# Mutating a minibinder against DNA polymerase III subunit chi

Target, DNA polymerase III subunit chi: MTEVKFFFNVDSRLNFACRLSKRALDQGKKLIVYAPDEARAAAFDRLLWSYEALSFVPHVRADHPLAKATPIVIANAASELPHHDALLNLADEPPPYFTRFEYLREVVSTDEADRLRARERYEFYKSRGFEIQRQDMGTASAAK

Starting binder: MSEEEFDKKYSDEEYERRAENAEDEDAYLDVFPVEEGKNSKKAKKKRRKKRRKIFRLIRKYYYHQ

Modelled complex:
């Protein structure tokens, strides 16, 4: 059953998603990053390319010829998925295919509207019987 | 040594230096459970080398257009 974990109280959802993506590589995992539309996919893609000089975070879109060989793949609802290990959600709704993954990771910023939307996702997973882990990334945790 | 060869060697060396320190600093950020036998320094270094290789391949492909 998919293991759900929320990282909350981050300053920026997309910046923290880049950090999680790099950490996934460090932990040897293949990652699908679910983006619900082109605008969010492009924003994350651009940010990840510039995340850290010399970070070497290989990523492509799901329709790229190298997708199967690439550990981080940005996907939408219609994408064919080359990996089923781990899923990172950038959408406001649960990803439509999240139950196909062993791990689902959620990110919630300190923005109130983001918190409210994330609460809806949390209740959705909880109502469906998924176990949910939480990690508080408050400013003190981010600094340390 | 060509400028390209120097830049690659420098970036590989700097990346490995940073990666060893950064993985220690990010240890509290445990996004996924650690799998047995895949956390050795040798295994991590092998993964990092493969990751740089794939990244450079994607970058070359990306700018080929």
């Amino acid at each position: 059953m998919t293991e759900v974990k929320f990282f909350f109280n981050v300053d920026s959802r997309l910046n923290f998603a880049c950090r999680l993506s790099k950490r996934a590589l460090d932990q040897g995992k293949k990652l699908i990053v679910y983006a619900p539309d082109e605008a969010r996919a492009a924003a994350f893609d651009r940010l990840l390319w510039s995340y850290e000089a010399l970070s070497f975070v290989p990523h492509v879109r799901a329709d790229h010829p190298l997708a199967k060989a690439t550990p981080i793949v940005i996907a939408n609802a219609a994408s064919e998925l080359p990996h089923h290990d781990a899923l990172l959600n950038l959408a406001d709704e649960p990803p439509p295919y999240f139950t196909r993954f062993e791990y689902l990771r959620e990110v919630v910023s300190t923005d109130e509207a983001d918190r409210l939307r994330a609460r809806e996702r949390y209740e959705f997973y909880k109502s469906r019987g998924f176990e949910i882990q939480r990690q508080d990334m408050g400013t003190a945790s981010a600094a340390k | 040594m060509s400028e390209e060869e120097f830049d690659k060697k420098y970036s590989d060396e700097e990346y490995e230096r940073r990666a060893e320190n950064a993985e220690d600093e990010d240890a509290y950020l445990d996004v996924f459970p650690v799998e047995e036998g895949k956390n050795s320094k040798k295994a991590k270094k092998k993964r990092r080398k493969k990751r740089r290789k794939i990244f450079r391949l994607i970058r070359k492909y990306y700018y080929h257009q």

All structures and outcomes here were computed, and none was confirmed by experiment.

## Round 1: Pro33Tyr and Ile58Gln

For this binder, tyrosine in place of Pro33 with glutamine in place of Ile58 was predicted to hinder binding severely. Pro33, in the binder's loop, had rested against target Tyr103, and Ile58, in its second helix, against target Trp49, Pro58, Val60 and Thr70. The variant could not be placed reliably. A polar amide may suit that greasy patch poorly, but either mutation could have been responsible.

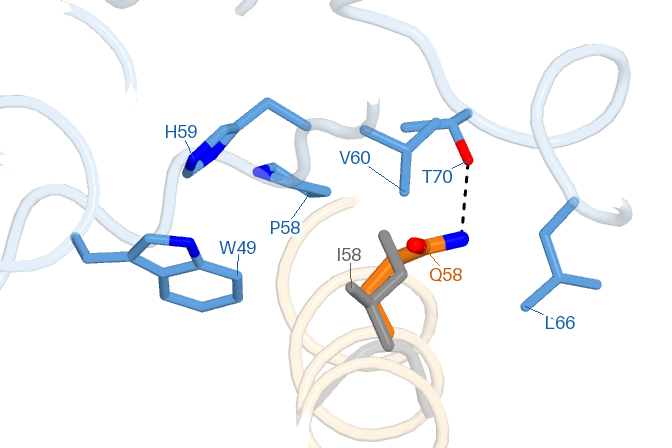
Ile58Gln near target Trp49, Pro58 and Val60, with the old side chain gray, the new one orange and target residues blue. Here and below, any dashes link polar atoms that lie close in one sampled model; the description keeps to bonds found in a majority of the models.

## Round 2: Val31Leu and Arg52Val

In the starting binder, leucine in place of Val31 with valine in place of Arg52 reduced predicted binding. Leu31 kept the valine's target partners, including Phe7 and Leu20, and added Ala24, while Val52 still met target Phe56. However, binder Leu29 lost Phe7 and Leu20, suggesting that the larger residue crowded its loop neighbour.

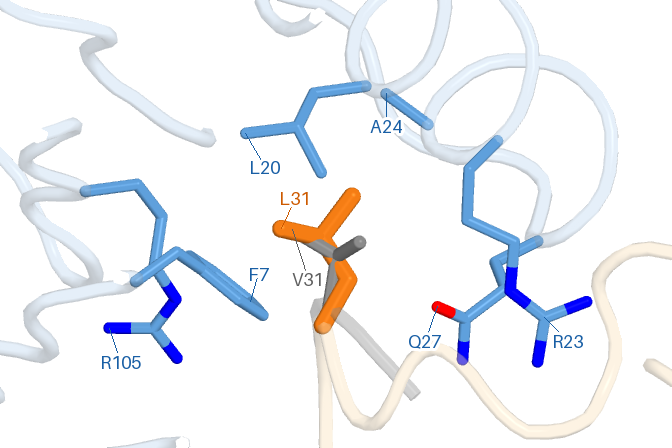
Val31Leu among target Phe7, Leu20, Ala24 and Arg105.

## Round 3: Arg18Trp and Glu23Gln

All told, the variant with tryptophan in place of Arg18 and glutamine in place of Glu23 was expected to bind more weakly. On the first helix, Trp18 settled against target Leu54, and Gln23 removed a negative charge beside target Asp26. Both looked favourable, but binder Leu29 again lost target Leu20, which may have mattered more.

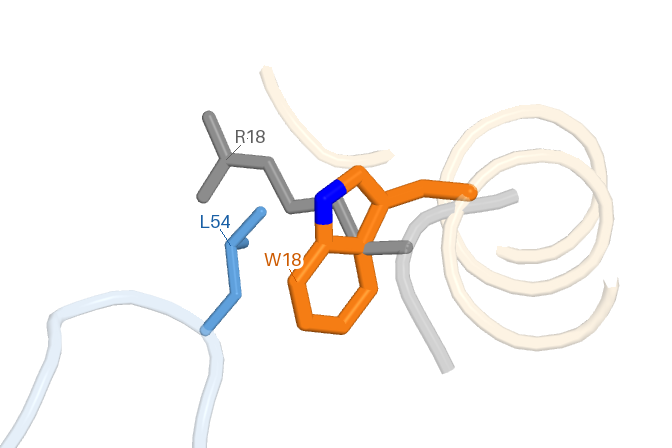
Arg18Trp beside target Leu54, with the old binder superimposed on the new pose.

## Round 4: Arg18Ser and Leu29Glu

Serine in place of Arg18 with glutamate in place of Leu29 greatly hindered modelled binding, and no dependable complex emerged. Arg18 had only grazed the target, whereas Leu29 had nestled among target Phe7, Phe16, Arg19, Leu20 and Met137. Putting a charge into that largely hydrophobic pocket seemed the likelier cause.

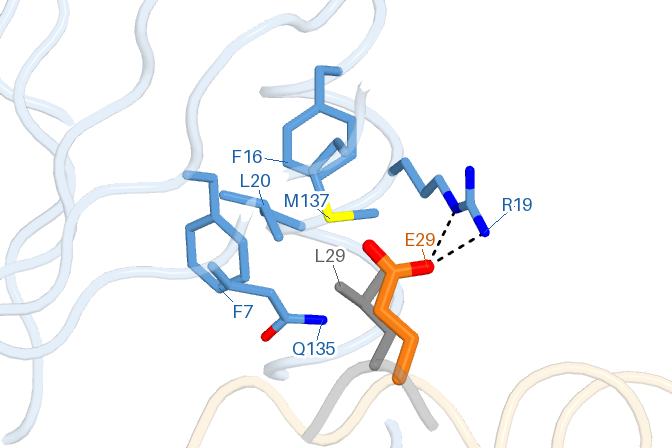
Leu29Glu among target Phe7, Phe16, Leu20 and Met137.

## Round 5: Ala19Thr

In this binder, threonine in place of Ala19 reduced computed binding. The alanine had made no lasting contact, and threonine merely brushed target Leu54, while binder Ile54 and Ile58 lost target Pro71 and Thr70, respectively. A beta-branched residue may have unsettled the first helix and shifted the second.

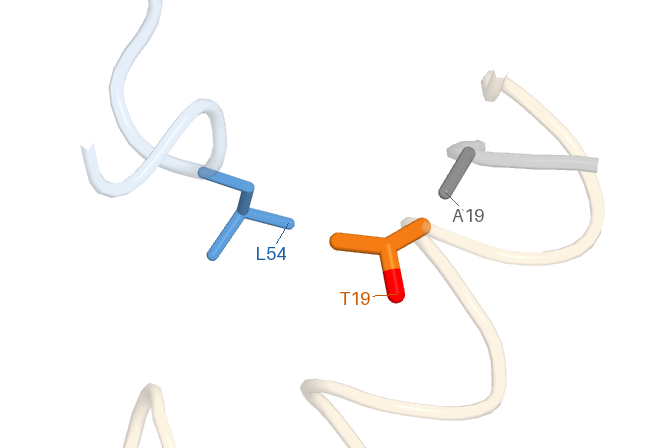
Ala19Thr near target Leu54.

## Round 6: Arg18Met and Tyr61His

The variant with methionine in place of Arg18 and histidine in place of Tyr61 was predicted to bind about as before. Met18 and two binder aromatics gathered on target Leu54, while position 61 exchanged target His64 and Pro65 for Leu66. The extra packing brought no net benefit, and the starting design remained the running best.

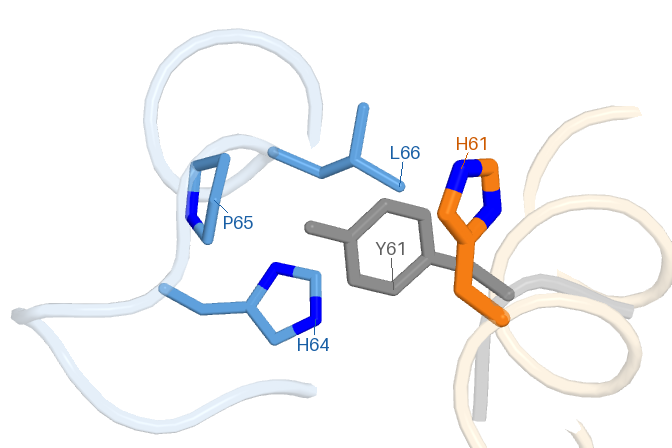
Tyr61His beside target His64, Pro65 and Leu66.

## Round 7: Tyr62Asn

For this binder, asparagine in place of Tyr62 helped predicted binding. Near the end of the second helix, the tyrosine had leaned on target Trp49; asparagine instead hydrogen-bonded to target His64. A short polar group apparently suited this edge of the interface, and the variant became the running best.

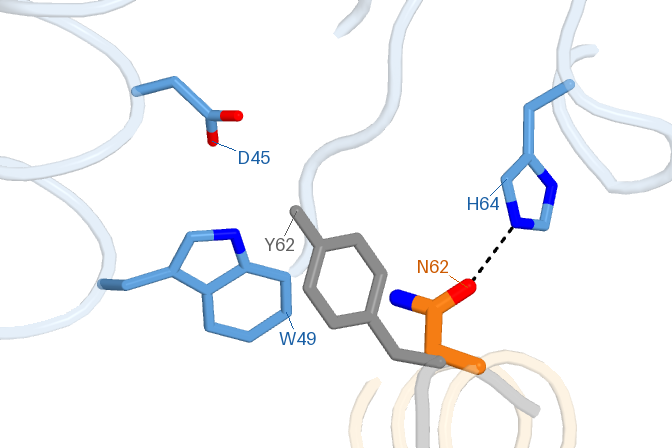
Tyr62Asn near target Trp49 and His64.

## Round 8: Asp26Glu and Tyr28Gly

In the new running best, glutamate in place of Asp26 with glycine in place of Tyr28 hardly altered modelled binding. Glu26 preserved the salt bridge to target Arg19, while Gly28 gave up target Arg19, Gln135 and Met137. New bonds from binder Glu26 and Asp30 to target Arg23 may have compensated.

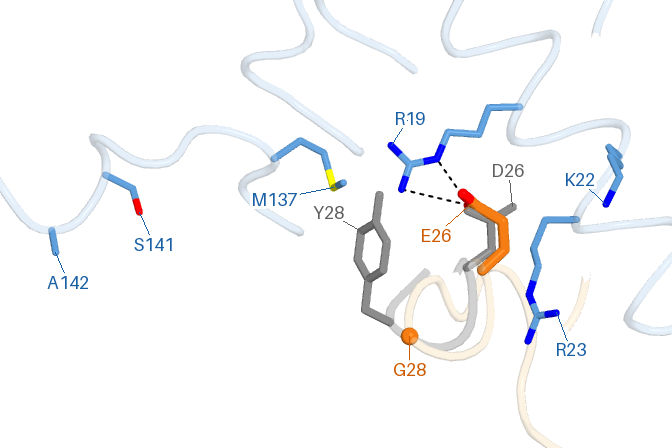
Tyr28Gly and Asp26Glu near target Arg19, Arg23 and Met137.

## Round 9: Arg51Ile

All told, the variant with isoleucine in place of Arg51 was expected to bind much the same. This second-helix position lost its salt bridge to target Asp26 and its hydrogen bond to the target backbone, but stayed against Leu25, Phe56 and Pro58. Either packing was its main contribution, or relief of repulsion from target Lys22 offset the losses.

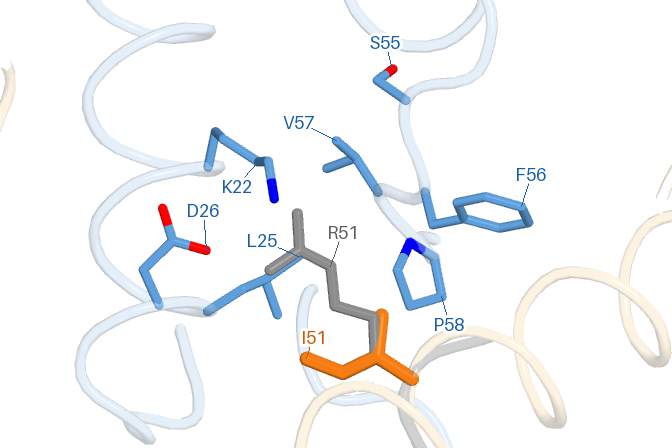
Arg51Ile among target Leu25, Asp26, Phe56 and Pro58.

## Round 10: Tyr15Phe and Asp26Glu

Phenylalanine in place of Tyr15 with glutamate in place of Asp26 was roughly neutral for computed binding. Both first-helix mutations conserved the existing chemistry: the ring still lay on target Phe56, now touching Ser55 too, and the acid still paired with target Arg19.

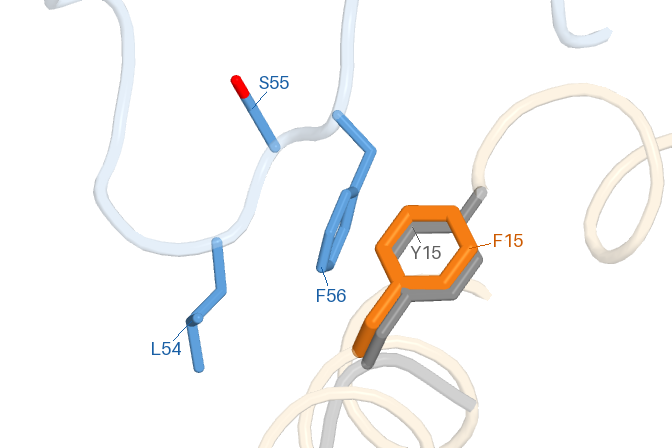
Tyr15Phe beside target Ser55 and Phe56.

## Round 11: Tyr28Phe and Asn62Phe

In this binder, phenylalanine in place of both Tyr28 and Asn62 reduced predicted binding. Their respective hydrogen bonds to target Arg19 and His64 disappeared, and neither ring found firm packing. Since removing Tyr28 had been tolerated in round 8, losing Asn62 seemed the stronger suspect, though it was not tested alone here.

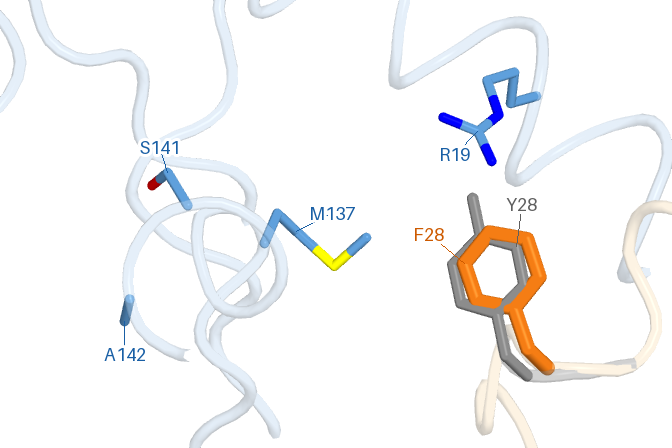
Tyr28Phe near target Arg19 and Met137.

## Round 12: Ala22Ile

The variant with isoleucine in place of Ala22 was modelled as binding about equally well. The alanine had skimmed target Lys22, whereas isoleucine reached target Leu54, as did binder Arg18. Meanwhile binder Tyr28 let go of target Gln135 and Met137, perhaps cancelling any gain.

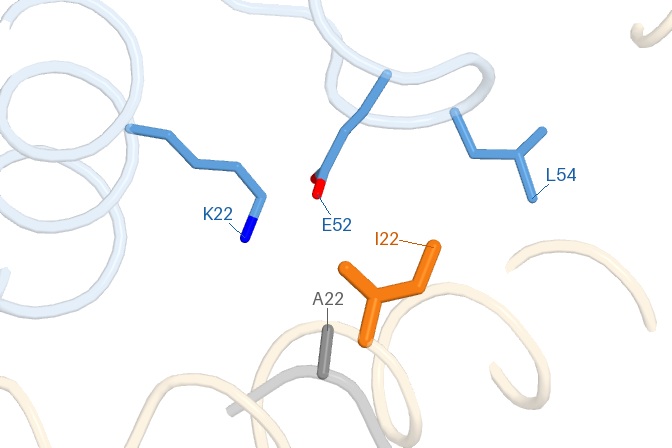
Ala22Ile near target Lys22 and Leu54.

## Round 13: Leu29Ile

For this binder, isoleucine in place of Leu29 was essentially neutral for predicted binding. Of the leucine's target partners it kept only Phe7 and Phe16, while binder Asp30 gained a backbone hydrogen bond to target Gln135. A hydrophobic side chain against those rings may have been enough.

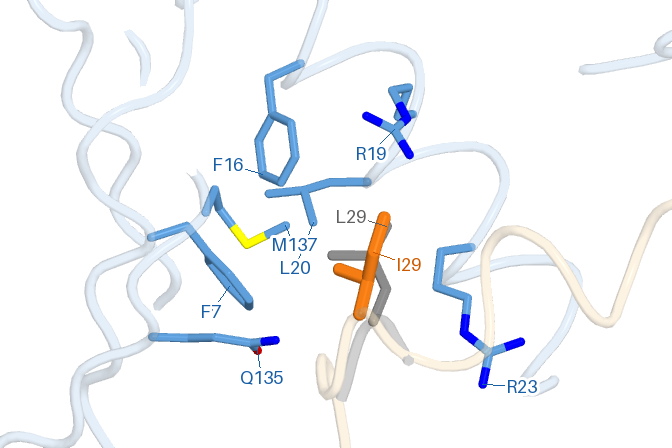
Leu29Ile among target Phe7, Phe16 and Leu20.

## Round 14: Phe32Ala

Alanine in place of Phe32 did not appreciably alter computed binding. This loop position lost target Ala24, Ala86 and Arg105, but retained Lys29, Tyr103 and the backbone hydrogen bond to Gln27. New bonds from binder Ala27 and Asp30 to target Arg23, and from Asp30 to Arg105, may have made up for the missing ring.

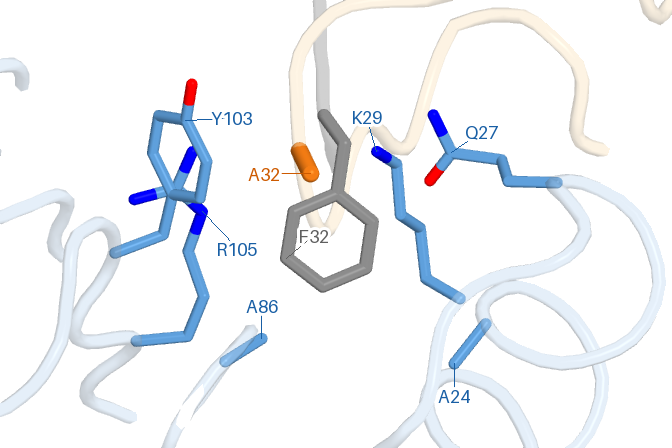
Phe32Ala among target Gln27, Lys29, Tyr103 and Arg105.

## Round 15: Glu20Lys and Leu57Lys

All told, the variant with lysine in place of both Glu20 and Leu57 was predicted to bind more strongly. Position 20 made no stable contact before or after, but Lys57 lay against target Leu66, which leucine had scarcely reached. Binder Ala22 and Asp26 also engaged target Lys22. Lysine's long aliphatic stem or a repositioned first helix could explain the gain. Both lysines joined Asn62 in the running best.

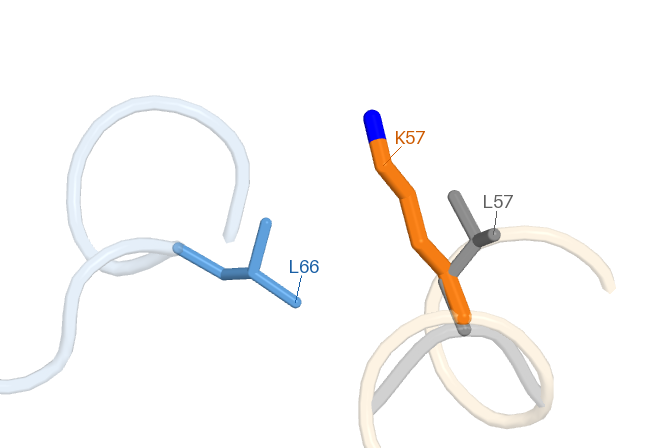
Leu57Lys beside target Leu66.

## Round 16: Arg18Ile and Ile58Val

For this binder, isoleucine in place of Arg18 with valine in place of Ile58 helped modelled binding, and both were kept. Position 18 stayed on target Leu54, a natural partner for an aliphatic side chain. Val58 retained target Val60 and traded Pro58 and Thr70 for Trp49. Either mutation might have improved the hydrophobic fit.

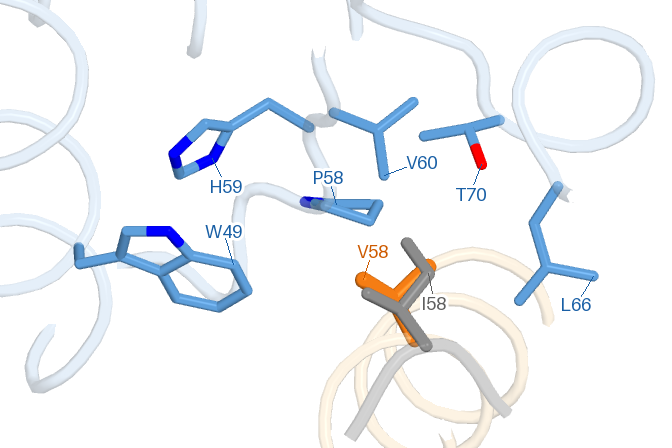
Ile58Val among target Trp49, Pro58, Val60 and Thr70.

## The final design

The best design carried Arg18Ile, Glu20Lys, Leu57Lys, Ile58Val and Tyr62Asn. It was predicted to bind far better than the start, with a confidently modelled interface.

Final binder: MSEEEFDKKYSDEEYERIAKNAEDEDAYLDVFPVEEGKNSKKAKKKRRKKRRKIFRKVRKYNYHQ

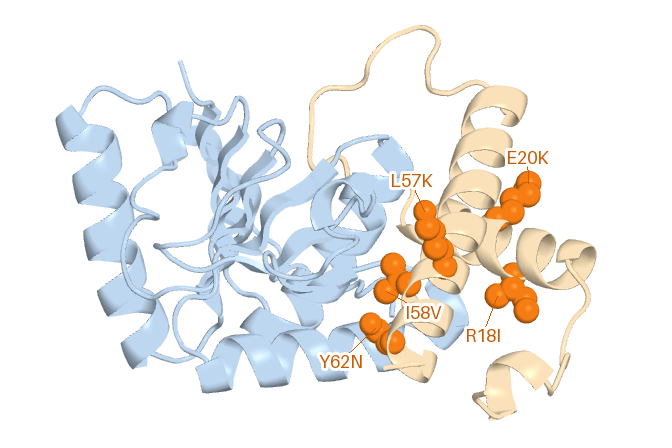
The final complex, with the target pale blue, the binder pale orange and side chains that differ from the start as orange spheres.

## What this target wants

The predictions favoured two gripping surfaces. In the binder's loop, aliphatic residues at 29 and 31 covered the pocket around target Phe7 and Leu20, supported by backbone hydrogen bonds. Leucine or isoleucine served at 29 and valine at 31, while the ring at 32 was dispensable. Acids at binder positions 26, 30 and 35 paired with nearby target lysines and arginine.

On the second helix, binder positions 51, 54, 55 and 58 supplied nonpolar surface to the patch around target Trp49, Phe56, Pro58 and Val60. The clearest single preference was asparagine at 62, within hydrogen-bonding reach of target His64. Isoleucine at 18 with valine at 58, and lysines at 20 and 57, were favoured only as tested, in pairs.

The predictions argued against threonine at binder position 19. Less certainly, because each came with a second mutation, they also disfavoured tryptophan at 18, an acid at 29, extra bulk at 31, a polar residue at 58 and phenylalanine at 62.